The starting design is a 93-residue minibinder set against the hemin uptake protein HemP from an unclassified Polynucleobacter. The target sequence used here may be only one domain of that protein.

Target: MDCNLGKIDLDMTQKEETLKPSAPISSNDMWVYRSEELFGSKSAIQINHHGVIYTLRITQLGKLILTK

Starting design: GISVAELRRHWARMLEADSEDILNEYEKIIAQGKPPPDRVIAFYPKYDPNGRLVTVLAVEIDLRGARSRRARLRAIRRASRREMERFLRRLEQ

Modelled complex:
């Protein structure tokens, strides 16, 4: 079922690679990351932007939050 | 379409569980000895009773002044309810 990917079945050929996040797909002049591909086995990832750390987290009930 | 009153009732039912979920994540961070985050932004996809996505609420929550679990839960509920009500008012226009 493809309801959680309501966009067309475009670029579902991107595959997870090892432990690193899978390569993103291109859509509408942006890169698209699926959360399960981005987080892999982790429930949190950090974005280091010029030394400032932003953390994306997946909660126990599956909510996405951003902490700084 | 779906009425605002129906959406309000539908979304209110999950507010408690959603608020506790965010609180639990925040408290895991500080229980690990990490500094309390300056900001928590929670993203709540909201669906109608038929399961269709209506919106994604982005709720900015400042917990720095809340020193107990109860106070933090109240702050999360308040922020989340405020954003829900703001969206619902826009639909009535």
């Amino acid at each position: 079922m493809d309801c959680n990917l309501g966009k067309i079945d475009l670029d579902m050929t991107q595959k997870e690679e090892t432990l690193k996040p899978s390569a993103p797909i291109s859509s509408n002049d942006m890169w698209v990351y699926r959360s399960e591909e981005l987080f892999g086995s982790k429930s949190a990832i950090q974005i280091n932007h010029h030394g400032v750390i932003y953390t994306l987290r997946i909660t126990q009930l599956g909510k996405l939050i951003l902490t700084k | 379409g779906i009425s605002v009153a129906e959406l309000r009732r539908h979304w209110a039912r999950m507010l408690e569980a959603d608020s506790e979920d965010i609180l639990n994540e925040y408290e895991k961070i500080i229980a690990q000895g990490k500094p309390p985050p300056d900001r928590v932004i929670a993203f709540y996809p909201k669906y109608d009773p038929n399961g269709r996505l209506v919106t994604v609420l982005a709720v900015e929550i400042d917990l720095r002044g809340a020193r107990s679990r109860r106070a933090r839960l109240r702050a999360i509920r308040r922020a989340s309810r405020r954003e829900m009500e703001r969206f619902l008012r826009r639909l009535e226009q």

All structures and binding outcomes described here come from computation, and none has been measured.

The binder meets the target's C-terminal strands with its first helix and first strand. From the helix, Asp18 forms a salt bridge with the target's Lys63, and Asp21 hydrogen-bonds to the target's Thr59 and the backbone of Leu61. The binder's Glu25 lies against the target's Thr59 and Ile65, and its Ile29 against Arg57. In the loop that follows, Lys34 sits near the similarly charged target Arg57, and Pro37 rests on target Thr67.

The binder's strand pairs with the target's, backbone to backbone: its Asp38 and Arg39 with Lys68, its Ile41 with Leu66, and its Phe43 with Leu64. The binder's Val40 and Tyr44 add side-chain contacts with the target's Thr67 and Lys63, respectively.

## Mutant 1: D18I/I41E

The D18I/I41E mutant is predicted to be a worse binder than the starting design, and it cannot be placed reliably on the target. Isoleucine cannot replace Asp18's salt bridge to target Lys63, while glutamate puts a charge where Ile41 lay against the target's nonpolar Leu66. Either swap could be responsible, and neither is kept.

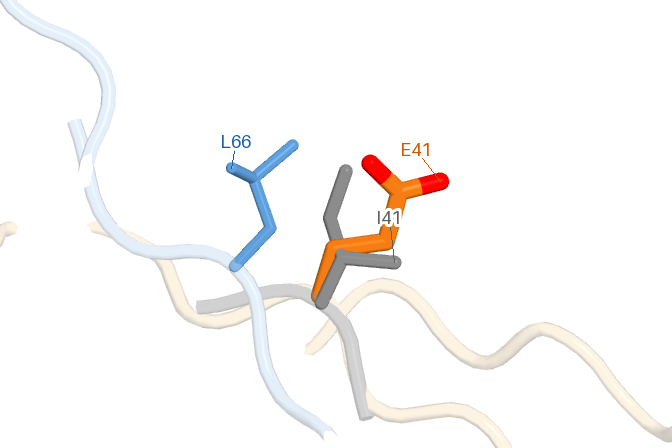
I41E beside target Leu66, with the mutant laid onto the earlier pose; the old side chain is gray, the new one orange and target residues blue. Dashes in these pictures mark polar contacts in a single prediction; only those that persist from model to model count as bonds in the text.

## Mutant 2: I22V/R39W

In predicted binding, the I22V/R39W mutant is essentially unchanged. Ile22 only grazes the target's Thr59, Lys63 and Ile65, whereas the smaller valine settles against Ile65. Trp39 retains the backbone hydrogen bond to target Lys68 and lays its ring against Leu66 and Lys68. The added contact brings no evident benefit, and the starting design stays.

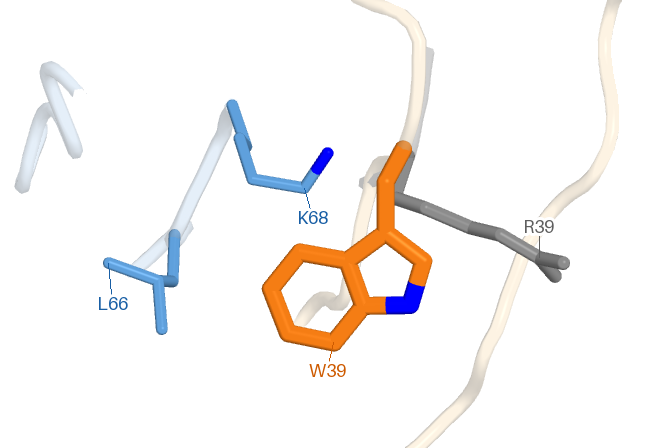
R39W with the target's Leu66 and Lys68.

## Mutant 3: E25S/P37Y

The binder receives E25S/P37Y, and the computed outcome is a decline in binding. No dependable arrangement of the complex emerges. Serine is probably too short to cover the target's Thr59 and Ile65 as Glu25 does, and tyrosine replaces a compact, rigid proline beside target Thr67. The two effects cannot be separated, and both swaps are dropped.

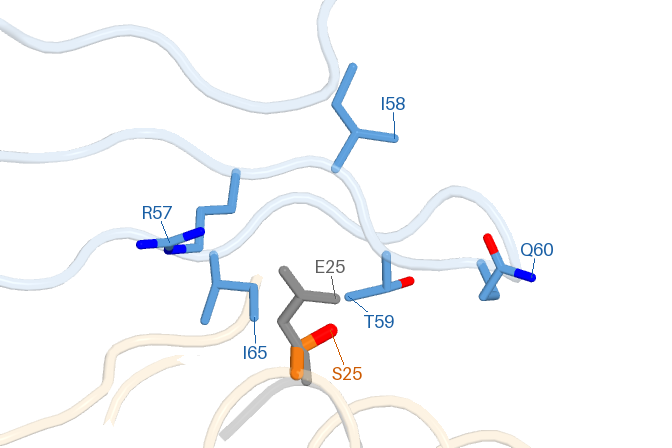
E25S with the target's Arg57, Thr59, Ile65 and neighboring residues.

## Mutant 4: P37I/R39D

For P37I/R39D, modelled binding is on a par with the starting design. Ile37 takes over proline's contact with target Thr67, but Asp39 only brushes target Lys68 despite its complementary charge. The backbone bonds from binder positions 38 and 39 to Lys68 disappear, as does Ile41's side-chain contact with target Leu66. Meanwhile, the binder's Ile22 gains contact with the target's Lys63 and Ile65, and its Val40 with Ile65. These changes may cancel, and the mutant is not kept.

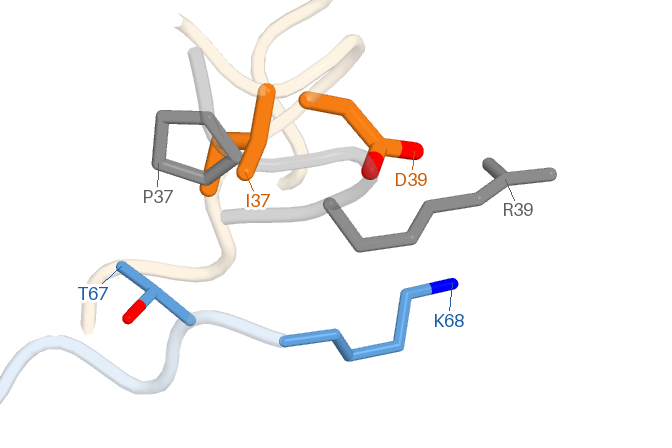
P37I/R39D with the target's Thr67 and Lys68.

## Mutant 5: A17R/L63F

Under A17R/L63F, binding is predicted to be better. Ala17 scarcely reaches target Leu61, while arginine lies against it, plausibly using the nonpolar stretch of its long side chain. The binder's position 63, in a loop, makes no lasting target contact as leucine or phenylalanine.

The rest of the interface shifts much as in the previous mutant: Ile22 and Val40 engage more of the target, while the backbone bonds to target Lys68 and Ile41's side-chain contact are lost. Arg17 is the more obvious source of the gain, though it is not tested alone. This becomes the best design so far, and both swaps carry forward.

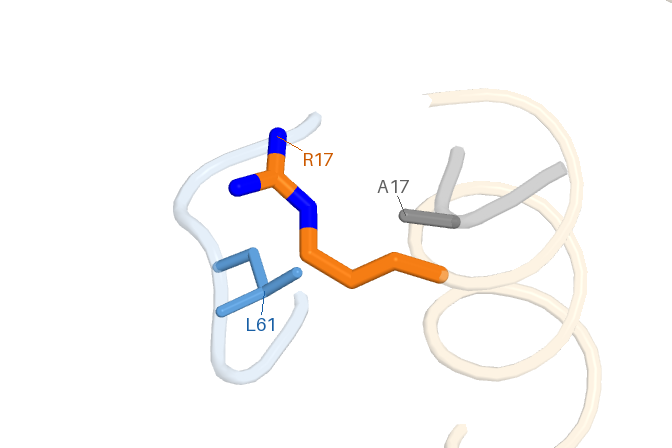
A17R beside the target's Leu61.

## Mutant 6: E20L/Q32E

The E20L/Q32E mutant looks, in the prediction, like a better binder than the best design so far. Gln32 makes only glancing contact with target Arg57, whereas glutamate, similar in size but negatively charged, forms a salt bridge with it. Neither Glu20 nor Leu20 contacts the target consistently. The salt bridge is a reasonable explanation, although leucine could contribute indirectly by favoring the helix. Both swaps are kept.

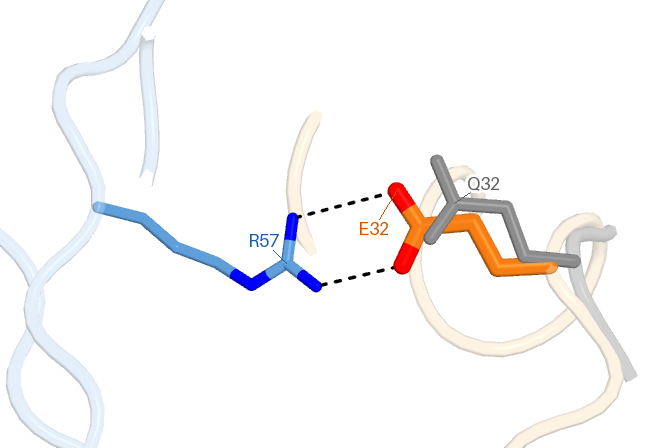
Q32E beside the target's Arg57.

## Mutant 7: D18Y/V40L

Predicted binding is impaired in the D18Y/V40L mutant. Tyr18 lies against the target's Leu61 and Lys63 but cannot form aspartate's salt bridge. Leu40 touches target Ile65 alone, where valine also touched Thr67. The binder's Pro45 gains contact with target Lys63, but its Ile22 and the salt bridge now made by Asp21 both let go of that lysine, and Pro37 leaves target Thr67. Poorer charge pairing and poorer coverage of Thr67 may each contribute. The swaps are discarded.

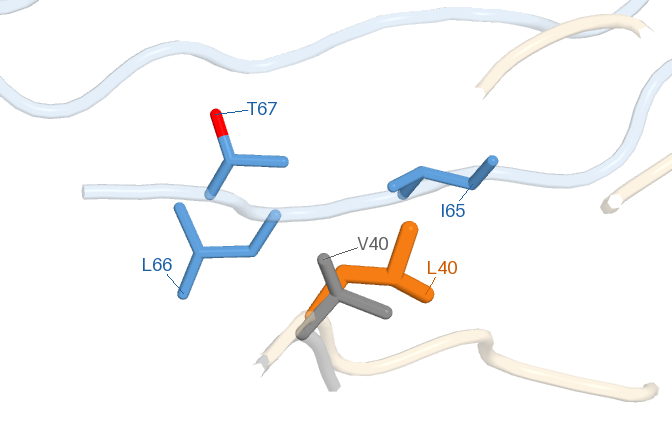
V40L with the target's Ile65, Leu66 and Thr67, the old binder laid onto the new pose.

## Mutant 8: E25D/V40F

With E25D/V40F introduced, the computed outcome is no appreciable change in binding. In the best design so far, Glu25 forms a salt bridge with target Arg57. The shorter aspartate preserves that bridge and the contacts with target Thr59 and Ile65, but has less nonpolar contact with Arg57. Phe40, like valine, covers target Ile65 and Thr67.

The binder's Asp38 and Arg39 recover their backbone bonds to target Lys68, while Glu32 loses its salt bridge and Phe43 its side-chain contact with target Leu64. Gains and losses may balance, and the pair is not adopted.

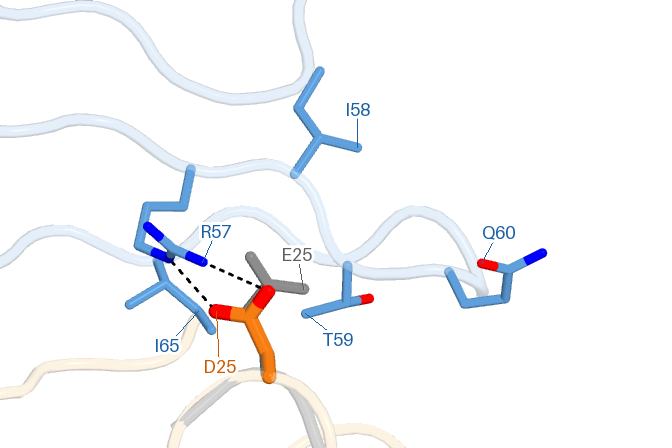
E25D with the target's Arg57, Thr59, Ile65 and neighboring residues.

## Mutant 9: E25Q

For E25Q, the prediction is a loss of binding relative to the best design so far. Glutamine still lies against the target's Thr59 and Ile65, but both the salt bridge and the close contact with target Arg57 are gone. Because this single swap preserves size while removing charge, it suggests that the negative charge itself matters. Glu25 stays.

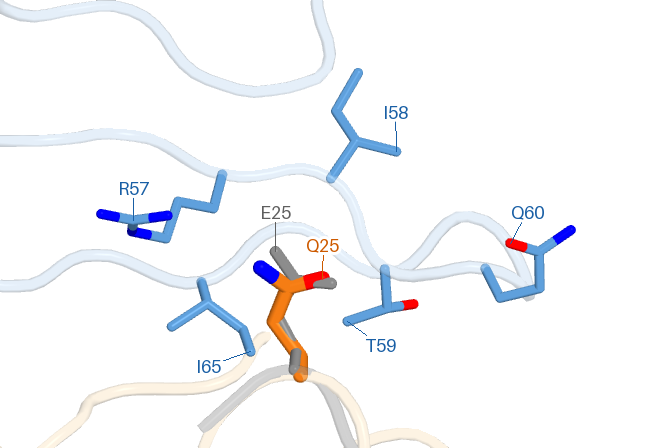
E25Q with the target's Arg57, Thr59, Ile65 and neighboring residues.

## Mutant 10: D21Y/K34Y

Under D21Y/K34Y, predicted binding is far worse, and the binder finds no convincing position on the target. Asp21 had hydrogen-bonded to the target's Thr59 and the backbone of Gln60 and Leu61, while pairing with Lys63. A bulky, neutral tyrosine is unlikely to reproduce that network. Lys34 offered only a like charge near target Arg57, so suspicion falls mainly on D21Y, though it is not isolated. Both swaps are dropped.

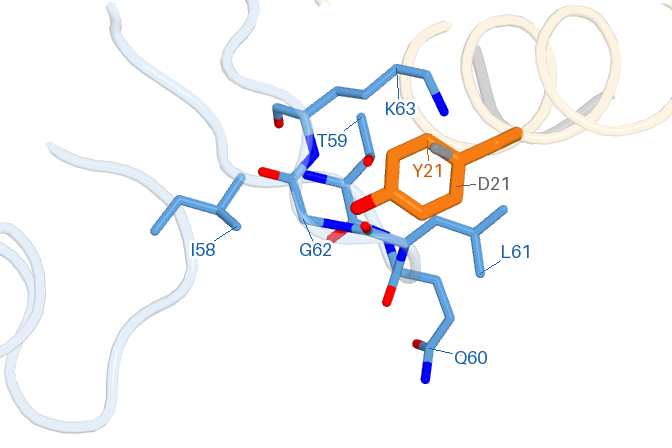
D21Y with target residues Ile58 through Lys63, the mutant laid onto the earlier pose.

## Mutant 11: V40F

The V40F mutant is predicted to bind better than the best design so far. Phenylalanine touches the same target residues as valine, Ile65 and Thr67, with a broader surface. The binder's Asp38 and Arg39 regain their backbone bonds to target Lys68, and Asp38 adds a salt bridge to it. The ring may help seat this end of the strand. Its benefit alone also suggests that E25D offset it in mutant 8. Phe40 is carried forward.

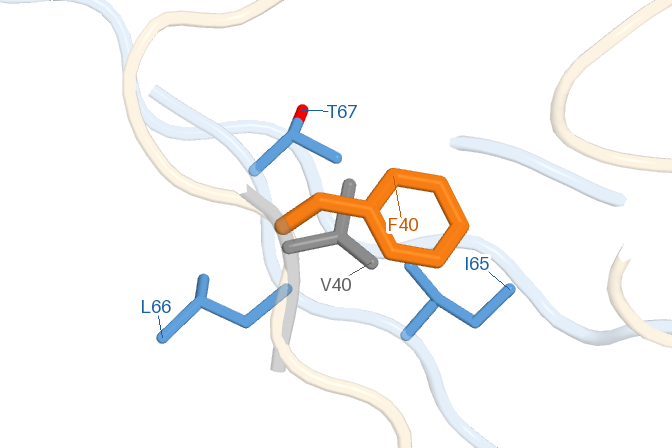
V40F with the target's Ile65, Leu66 and Thr67.

## Mutant 12: E27M/K34G

In modelled binding, E27M/K34G is about unchanged. Binder position 27 makes no regular target contact with either side chain. Gly34 removes the positive charge near target Arg57 and adds no contact. That repulsion may be weak, or a more flexible loop may offset the relief. Neither swap is kept.

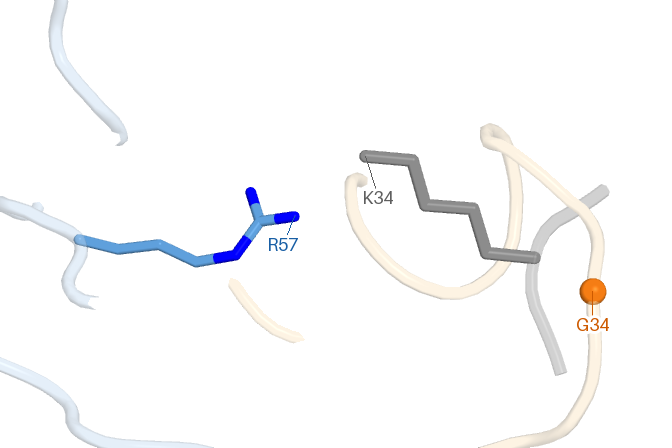
K34G near the target's Arg57.

## Mutant 13: S19A/E83S

The binder receives S19A/E83S, and the predicted outcome is a decline in binding. Neither position, in the first and second helices respectively, holds a contact with the target before or after. Elsewhere, the binder's Arg17 leaves target Leu61 and approaches the similarly charged Lys63. Asp21 loses its salt bridge to that lysine, and Ile22 its contact with target Ile65. The effect appears indirect, and the mutant is set aside.

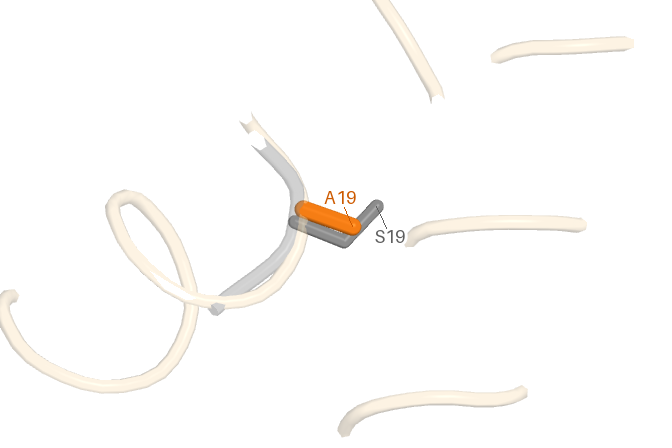
S19A, with no target residue close enough to be drawn.

## Mutant 14: E83S

For E83S alone, computed binding shows a loss relative to the best design so far. Position 83 remains off the interface, yet the binder's Asp21 and Asp38 lose their salt bridges to target Lys63 and Lys68, and Ile22 loses contact with Lys63. The contacts do not explain how a distant swap does this. It could account for the previous decline, leaving the effect of S19A unknown. Glu83 stays.

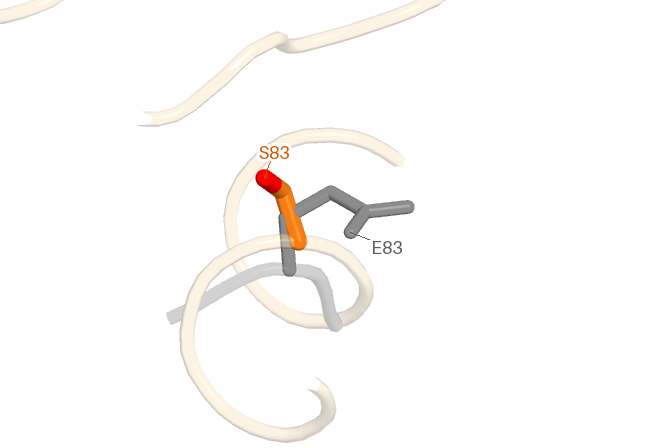
E83S, with no target residue near enough to be drawn.

## Mutant 15: R17D/P37I

Under R17D/P37I, binding is expected to be worse. The short aspartate only skims target Leu61, which arginine had covered, while Ile37 maintains proline's contact with target Thr67. The binder's Pro45 gains contact with target Lys63, and its Ile22 loses target Ile65. Since P37I appeared in mutant 4 without a net cost, R17D is the likelier cause, though neither is tested alone. Both are discarded.

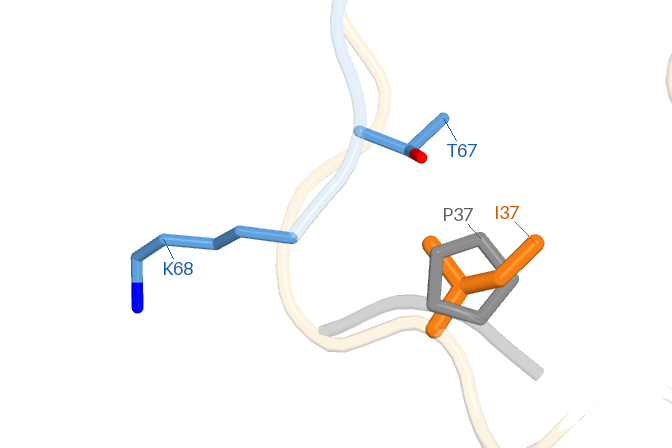
P37I with the target's Thr67 and Lys68.

## Mutant 16: D18N/E25K

The D18N/E25K mutant is predicted to be a far worse binder than the best design so far, with no reliable placement on the target. Asparagine removes the charge that paired with target Lys63, and lysine reverses the charge facing target Arg57. Two lost salt bridges and a likely repulsion would explain the size of the decline, though each swap's share is unknown. Neither is kept.

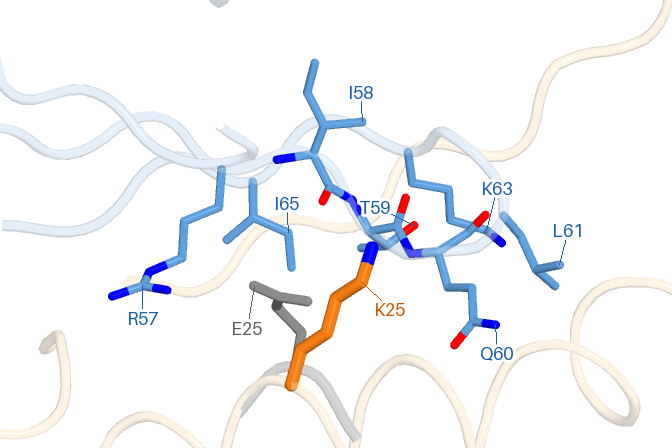
E25K with target residues including Arg57, Thr59 and Ile65, the mutant laid onto the earlier pose.

## The final design and what the target favors

The best design overall is mutant 11, carrying A17R/E20L/Q32E/V40F/L63F. It is predicted to bind far better than the starting design, and its interface is modelled with confidence.

Final design: GISVAELRRHWARMLERDSLDILNEYEKIIAEGKPPPDRFIAFYPKYDPNGRLVTVLAVEIDFRGARSRRARLRAIRRASRREMERFLRRLEQ

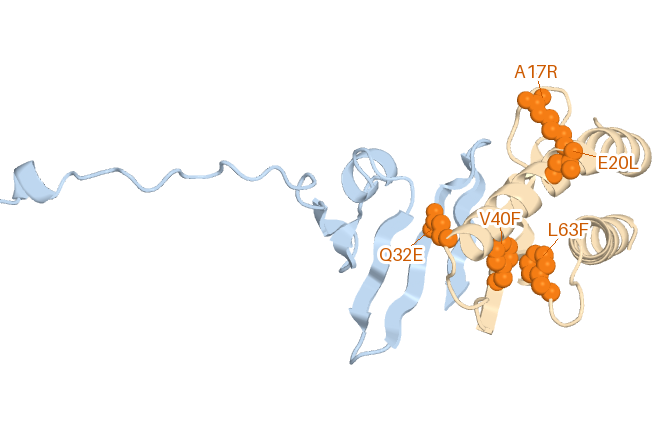
The whole final complex, with the target pale blue, the binder pale orange and side chains that differ from the start as orange spheres.

The predictions favor a helix that presents acidic side chains to the target's basic ones: Asp18 facing Lys63, Glu25 facing Arg57, and a compact Asp21 linking the target's Thr59, Lys63 and the loop between them. Glu32 may help, although its salt bridge is not a steady feature of the final complex. A long side chain at binder position 17 appears to suit target Leu61, while the binder's Ile22 and Ile29 supply nonpolar contact.

Along the strand, the predictions favor backbone pairing with the target's Leu64, Leu66 and Lys68, with the binder's Phe40 covering target Ile65 and Thr67 and its Asp38 pairing with Lys68. Binder positions 27, 34 and 39 seem more tolerant, at least in the pairs tried.

The predictions argue against removing or reversing the charge at binder position 25. On evidence from paired swaps, they also disfavor neutral residues at 18, bulk at 21, and a charge at 41. Distance from the interface is no guarantee of safety, since replacing the binder's Glu83 with serine is enough to weaken predicted binding.